# Tuning a minibinder against a bacterial COQ10 START domain protein

A phenylalanine projects from a helix of the target, offering a binder a broad, oily ring to lean against. Nearby lie proline-bearing loops, hydrophobic strand residues and several arginines. The target is a bacterial coenzyme Q-binding protein COQ10 START domain-containing protein, and the binder is a three-helix design of 63 residues.

Target sequence: MSTKITSQDRGFLLESRVTVSRKREDVFDIFANAYNLEDMTPPALRFEILTPDPIIMRAGLILDYRLRLRGIPFRWQSEITVWEPPHRFVDEQRRGPFLWWIHEHSFADADEGGRTRVTDRVSYSVPGGAIVHTLFVARELRAIFNYRAKRLEALLRLNR

Starting binder: DRYAKQYFAEIFIKYFKNDDLYRKLVSDDDDDDLSDEELEKRKKLAEKAKKLAEKLLKELANE

A model of the two together, with the target as the first chain:
Amino acid sequence: MSTKITSQDRGFLLESRVTVSRKREDVFDIFANAYNLEDMTPPALRFEILTPDPIIMRAGLILDYRLRLRGIPFRWQSEITVWEPPHRFVDEQRRGPFLWWIHEHSFADADEGGRTRVTDRVSYSVPGGAIVHTLFVARELRAIFNYRAKRLEALLRLNR
Amino acid sequence: DRYAKQYFAEIFIKYFKNDDLYRKLVSDDDDDDLSDEELEKRKKLAEKAKKLAEKLLKELANE
């Protein structure tokens, strides 16, 4: 598993990759259940889905969350802009702590049918640019995506 | 965006008012052997972030 962040002409690009020993369809199904998103988020963030049940993942779906970072609460609204099971989906921030946040989730076969490479690619920017990013945001995002990868592996062991 | 600016300004002000949080912000906890040059660079970035946060809060208060 690896997480890499690079500077772009505008903003930053985060790429995180993990390979798990499950079929692509099984891995994608973890993400089709919104409550697994809660489980894959570090507990310190107090992630809570505000969108009422039932949540049907599809292009156009608006998801509202509440989180706390360092004791300061915030709301985050995202839209699923692409939903292409079992290959990929995209969510984009509509309101939240970033100037923009575009997150592509990709699922590719890693070998002859036993493993899946999960790739996260995030294009984003923050107020204060490189100053804020280097001091604070980069570390937080690495921690979030590292935790996410560990929980994905655990959820796959528990759920099938 | 105004929401994003307010959020980050509040976080950084909290960090600058607390010496322990400030040290964690500057030291990048994973390094026990930061060069003097790298530490000085992070201190300069923290001072710039403080000025930015103060500016953002002033702008938000005037709007």
């Amino acid at each position: 598993m690896s997480t890499k962040i690079t500077s772009q002409d505008r903003g930053f690009l985060l790429e995180s990759r993990v390979t798990v020993s499950r079929k692509r369809e099984d891995v994608f199904d973890i993400f089709a259940n919104a409550y697994n998103l809660e489980d894959m988020t570090p507990p310190a963030l107090r992630f809570e889905i505000l969108t009422p049940d039932p949540i049907i993942m599809r292009a156009g779906l608006i998801l509202d969350y509440r989180l706390r970072l360092r004791g300061i609460p915030f709301r985050w609204q995202s839209e699923i802009t692409v939903w292409e099971p079992p290959h990929r989906f995209v969510d984009e921030q509509r309101r939240g702590p970033f100037l923009w946040w575009i997150h592509e989730h990709s699922f590719a076969d890693a070998d002859e049918g036993g493993r899946t490479r999960v790739t996260d690619r995030v294009s984003y920017s923050v107020p204060g640019g490189a100053i804020v990013h280097t001091l604070f945001v980069a570390r937080e995002l690495r921690a979030i995506f590292n935790y996410r990868a560990k929980r994905l592996e655990a959820l796959l062991r528990l759920n099938r | 965006d105004r929401y994003a600016k307010q959020y980050f300004a509040e976080i950084f002000i909290k960090y600058f008012k607390n010496d322990d949080l400030y040290r964690k912000l500057v030291s990048d906890d994973d390094d026990d052997d930061l060069s003097d040059e790298e530490l000085e660079k992070r201190k300069k970035l923290a001072e710039k972030a403080k000025k930015l946060a103060e500016k953002l809060l002033k702008e938000l208060a005037n709007e």

Every structure here, and every verdict on binding, is computed rather than measured.

At the start, the binder's first helix lays Y7, F8, I11 and F12 across a target surface that includes I72, F74, P97, V132 and that phenylalanine, F136. Each step mutates the current lead, the best design so far. Mutations always refer to the binder, and residues numbered above 63 belong to the target.

## Step 1

The binder carrying K14→I + A49→W + L52→Y is predicted to underperform the starting design. Before the change, K14 rests on target I72, while in helix 3, A49 grazes I131 and L135 and L52 meets G128. The variant has no reliable placement on the target, so its contacts cannot be read. Two large rings may crowd the helix 3 face.

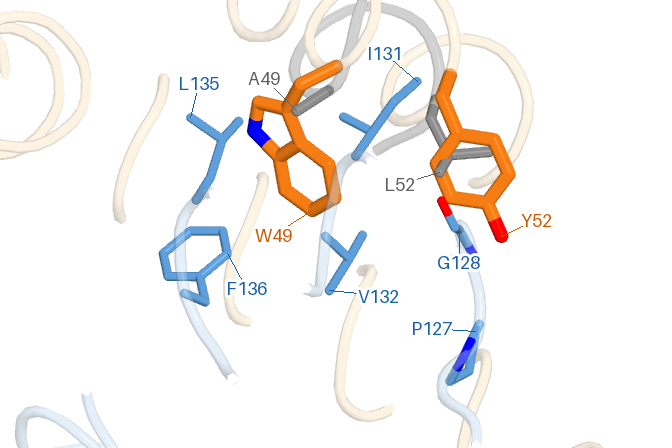
A49→W and L52→Y near target G128, I131 and L135, with old side chains gray, new ones orange and target residues blue. Only one of the repeated predictions is pictured each time, with dashes for its possible hydrogen bonds; the text goes by what most predictions agree on, which may be fewer bonds.

## Step 2

Y3→I + A4→V + K14→Q renders the binder less sticky in the model. In helix 1, Y3 had touched target F74 and hydrogen-bonded to the R75 backbone, and A4 had nestled against P97 and P127. No dependable complex emerges. Valine's branched side chain may fit poorly by the prolines, though either companion mutation could be responsible.

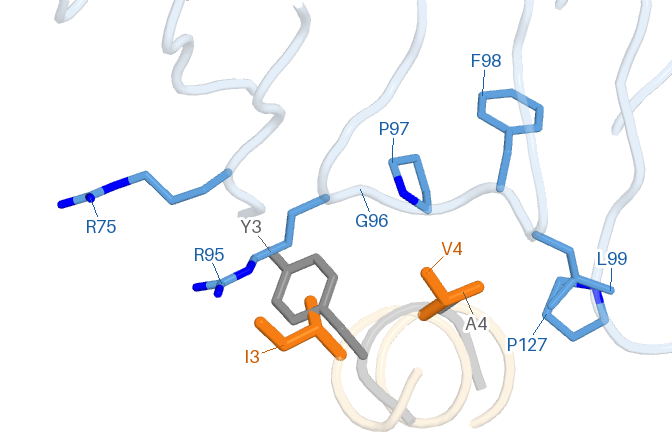
A4→V and Y3→I, overlaid on the earlier pose, near target R75, G96, P97 and P127.

## Step 3

The mutant F12→W + R42→V is classed as reducing predicted affinity. Binder F12 had covered target V132 and F136, whereas R42 in helix 3 only brushed T134 and L135. The new arrangement is uncertain, but tryptophan may be too large for the space phenylalanine fills.

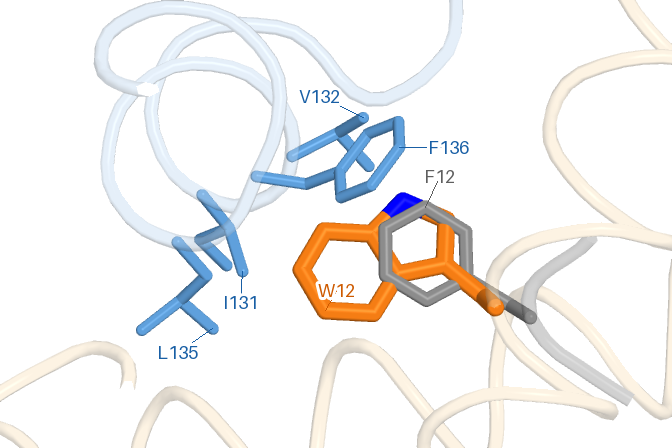
F12→W beside target I131, V132, L135 and F136.

## Step 4

In models of the complex, the K5→L + F8→L + F12→V + K24→A variant binds less favorably than the current lead. Binder K5 had touched target P127, K24 had skimmed R139, and both phenylalanines had met V132 and F136. Shrinking both rings together plausibly removes too much hydrophobic surface, although no trustworthy pose is available to check this.

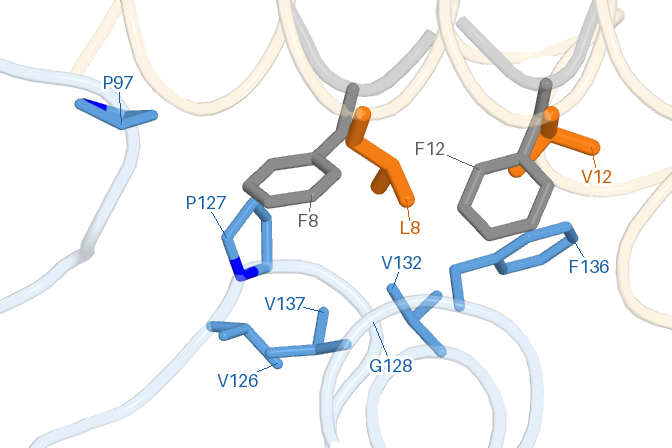
F8→L and F12→V near target P97, P127, V132 and F136.

## Step 5

Were the binder to take on Y7→F + F8→K, the expected result would be a loss of binding. Binder Y7 had lain against target L69, I72, F74 and P97, and F8 in the adjoining nonpolar patch. The variant finds no clear seat. Burying lysine's charge is a likely cost, but the missing tyrosine hydroxyl may also matter.

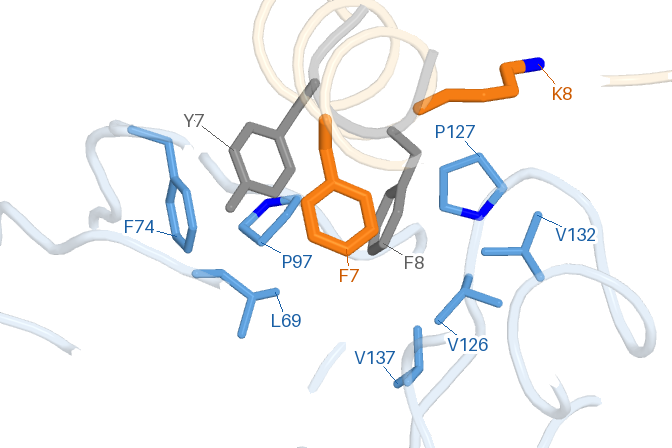
Y7→F and F8→K near target L69, F74, P97 and V132.

## Step 6

The binder carrying Y7→F + F8→K + K24→Y + K41→A is predicted to fall short of the current lead. K24 in helix 2 had scarcely reached the target, and K41 in helix 3 had no lasting contact. Changing them does not rescue the pair from step 5, and the pose stays unresolved. The starting design remains the lead.

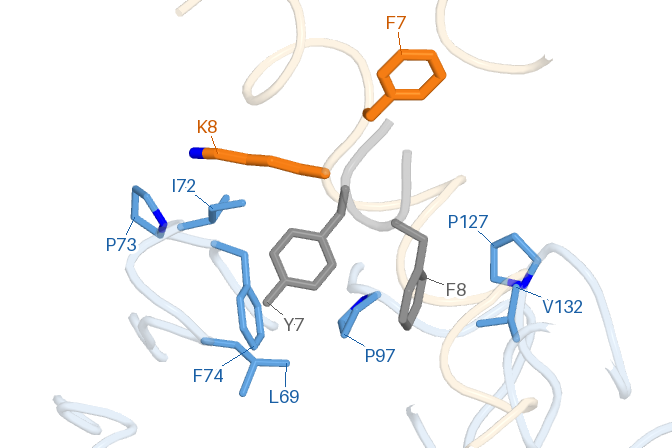
Y7→F and F8→K, overlaid on the earlier pose, near target I72, F74, P97 and P127.

## Step 7

A4→Q + I11→L makes the binder far stickier in the model, and this variant becomes the current lead. Binder Q4 keeps the contact with target P97, hydrogen-bonds to the F98 backbone and pairs its own backbone with that of G96. L11 retains I72 and F136 and also reaches R70.

Elsewhere, binder Y7 gains a hydrogen bond to the L69 backbone, E10 meets I72 and Y15 meets F136, while Y3 loses its R75 bond and L52 leaves G128. Helix 1 seems to settle more snugly, though neither mutation can claim the credit alone.

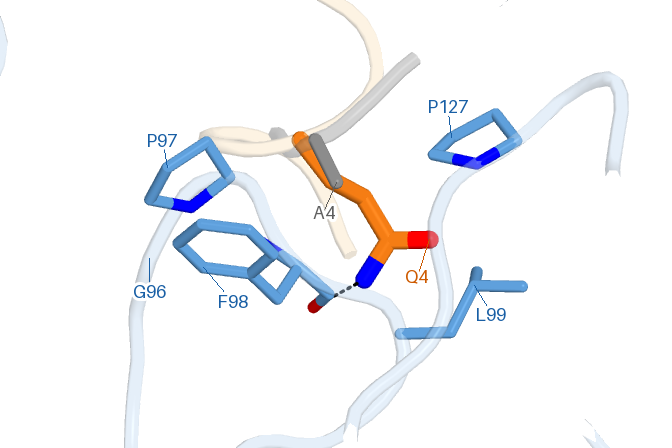
A4→Q beside target G96, P97, F98 and P127.

## Step 8

The mutant Y3→R + Q4→T + E10→K + L11→I is classed as sharply reducing predicted affinity. It replaces both residues just introduced and reverses the charge of binder E10, which had rested on target I72. No credible pose results. Since Y3 had lain against target R95, an arginine there may also be repelled.

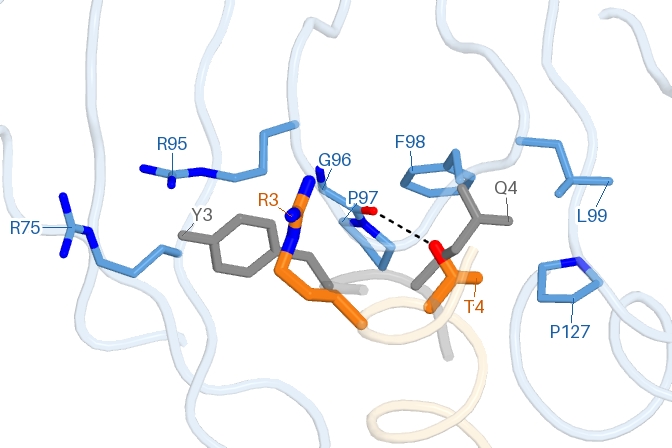
Q4→T and Y3→R near target R75, R95, G96 and F98.

## Step 9

In models of the complex, L25→F + L52→F binds far less favorably than the current lead. Binder L25 in helix 2 had fitted against target L135 and F136, and L52 against I131. The variant's placement is unclear. Phenylalanine keeps the hydrophobic character, so its size or flat shape is the likelier problem.

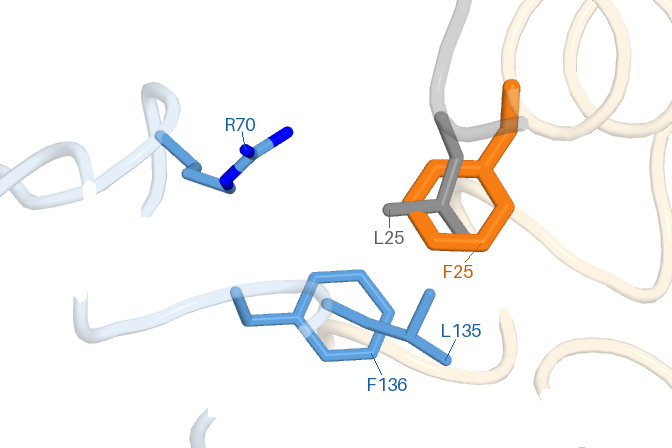
L25→F near target R70, L135 and F136.

## Step 10

Were the binder to adopt Q4→V + E10→Y, a large loss of binding would be expected. Valine has no amide to offer the target backbone around F98, and tyrosine adds bulk where E10 met I72. The new contacts are unknown, but a side chain branching close to the backbone at position 4 again accompanies a loss.

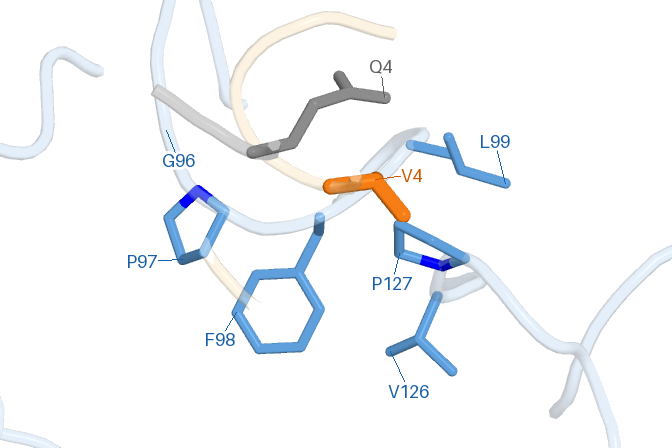
Q4→V, overlaid on the earlier pose, near target G96, P97, F98 and P127.

## Step 11

The binder carrying L11→F + F16→K + D31→L + L45→I is predicted to trail the current lead by a wide margin. Binder L11 and F16 had both touched target F136, loop residue D31 had formed a salt bridge with R139, and L45 had met T134 and L135. With packing and charge disturbed together and no reliable pose, the cause cannot be singled out.

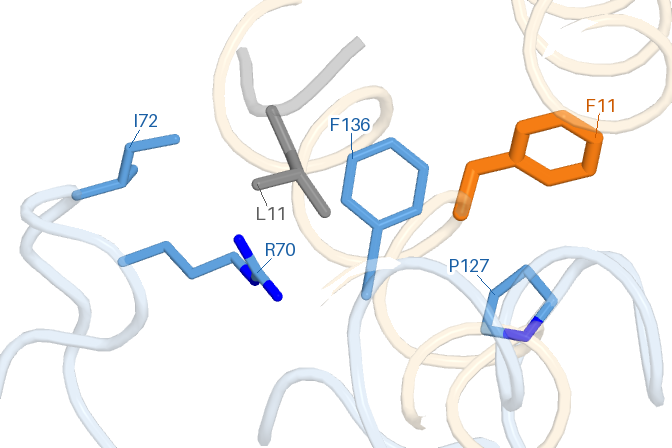
L11→F, overlaid on the earlier pose, near target R70, I72 and F136.

## Step 12

Q4→A + Q6→K + F8→V + L56→F renders the binder stickier in the model, and all four mutations carry forward. Binder A4 tucks against target P97, F98 and P127. V8 keeps P127 and V132 but gives up P97 and V126. In helix 3, F56 reaches P127, where leucine had no stable contact, perhaps offsetting the smaller residue at position 8.

Position 6 stays off the interface. Binder Y3 regains F74 and its R75 backbone bond, while Y7 loses its packing against L69 and F16 leaves F136.

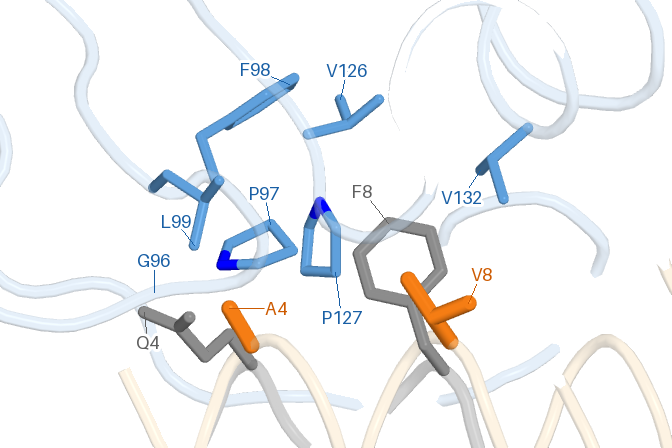
Q4→A and F8→V near target P97, F98, P127 and V132.

## Step 13

The mutant Y3→D + I13→E + E54→V is classed as enhancing predicted affinity and becomes the current lead. Binder D3 trades tyrosine's packing and hydrogen bond for a salt bridge with target R95. Next door, A4 gains a backbone hydrogen bond with G96 and a contact with L99, and Y7 leans on L69 again. Positions 13 and 54 make no lasting contact before or after, so the charge pair is the most plausible contributor, though it is not tested alone.

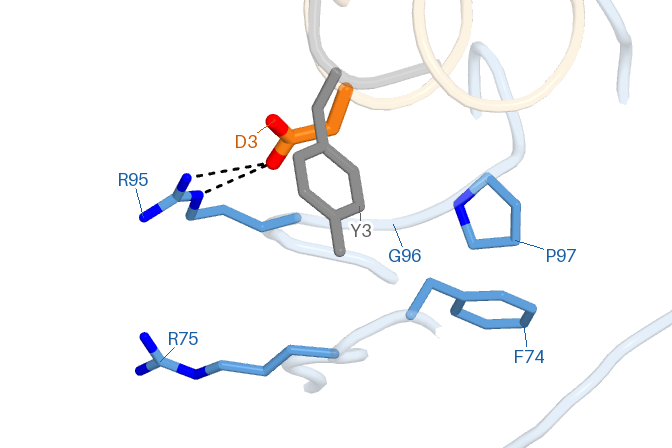
Y3→D near target F74, R75, R95 and G96.

## Step 14

In models of the complex, D3→R + A4→T + E10→K + E47→V binds far less favorably than the current lead. No convincing pose is found. Arginine would turn attraction to target R95 into repulsion, and threonine may crowd alanine's niche by P97 and P127. Binder E10 had touched I72, whereas E47 had no regular partner on the target.

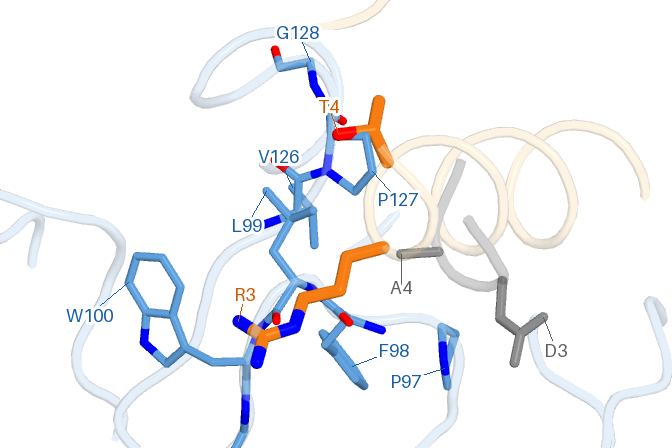
A4→T and D3→R, overlaid on the earlier pose, near target P97, F98, L99 and P127.

## Step 15

Were the binder to take on F16→Y + D31→S, the predicted result would be a large loss of binding. In the lead, F16 is back against target F136. Y16 loses that contact, and S31 only grazes R139 where aspartate made a salt bridge. Binder A4 also leaves L99 and R42 loses a hydrogen bond to the T134 backbone, although an unfavorable approach of D29 to target E140 disappears. Because step 12 tolerates losing the F16 contact, the salt bridge or these wider shifts may matter more.

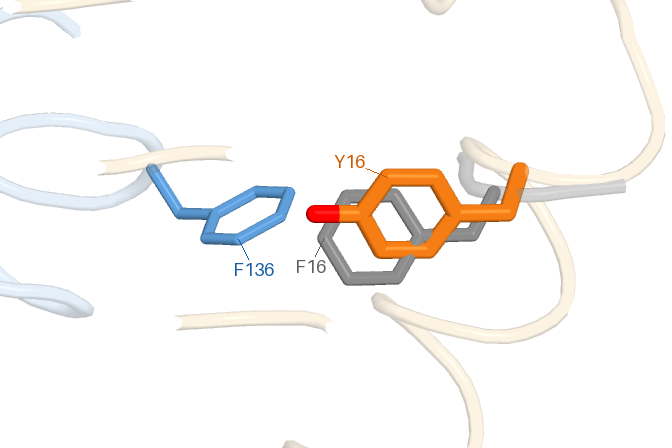
F16→Y beside target F136.

## Step 16

The binder carrying A4→K + K14→A + L52→K is predicted to do far worse than the current lead. Binder K14 had hydrogen-bonded to the target R70 backbone and lain along I72, a reach that alanine lacks. Lysine at position 4 brings length and charge into a snug, largely nonpolar niche, while L52 had only skimmed G128 and V132. The variant cannot be placed reliably, so these explanations remain inferences.

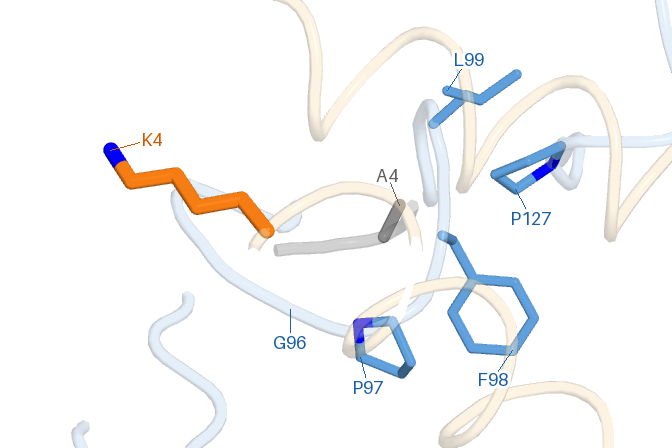
A4→K, overlaid on the earlier pose, near target G96, P97, L99 and P127.

## The resulting design

The best design is the lead from step 13, predicted to bind far better than the start. It carries Y3→D + Q6→K + F8→V + I11→L + I13→E + E54→V + L56→F.

Final binder: DRDAKKYVAELFEKYFKNDDLYRKLVSDDDDDDLSDEELEKRKKLAEKAKKLAVKFLKELANE

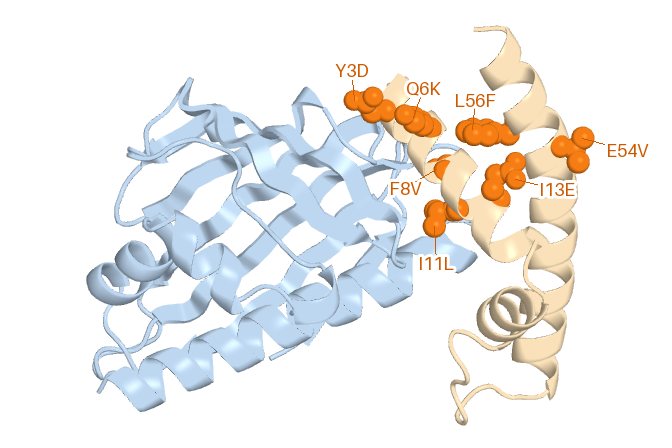
The whole final complex, with the target pale blue, the binder pale orange and side chains that differ from the start as orange spheres.

## What this target wants

The predictions favor a closely fitted hydrophobic center. Binder L11, F12, Y15, F16 and L25 gather around target F136, Y7 covers L69, I72 and F74, V8 and F56 meet P127, and L45 rests on I131, T134 and L135. At binder position 4, they favor a small alanine or a hydrogen-bonding glutamine, either of which lets the backbone pair with target G96.

At the edges, they favor acids facing the target's arginines: binder D3 for R95, and D28, D29 and D31 for R139. The long side chains of binder K14 and R42 add hydrogen bonds to the target backbone.

They disfavor designs with arginine at binder position 3, valine, threonine or lysine at 4, lysine at 8 or 10, larger aromatic residues at 11, 12, 25 or 52, or replacements for K14 or D31. Each of these changes comes bundled with others, so treat them as cautions rather than individually established effects.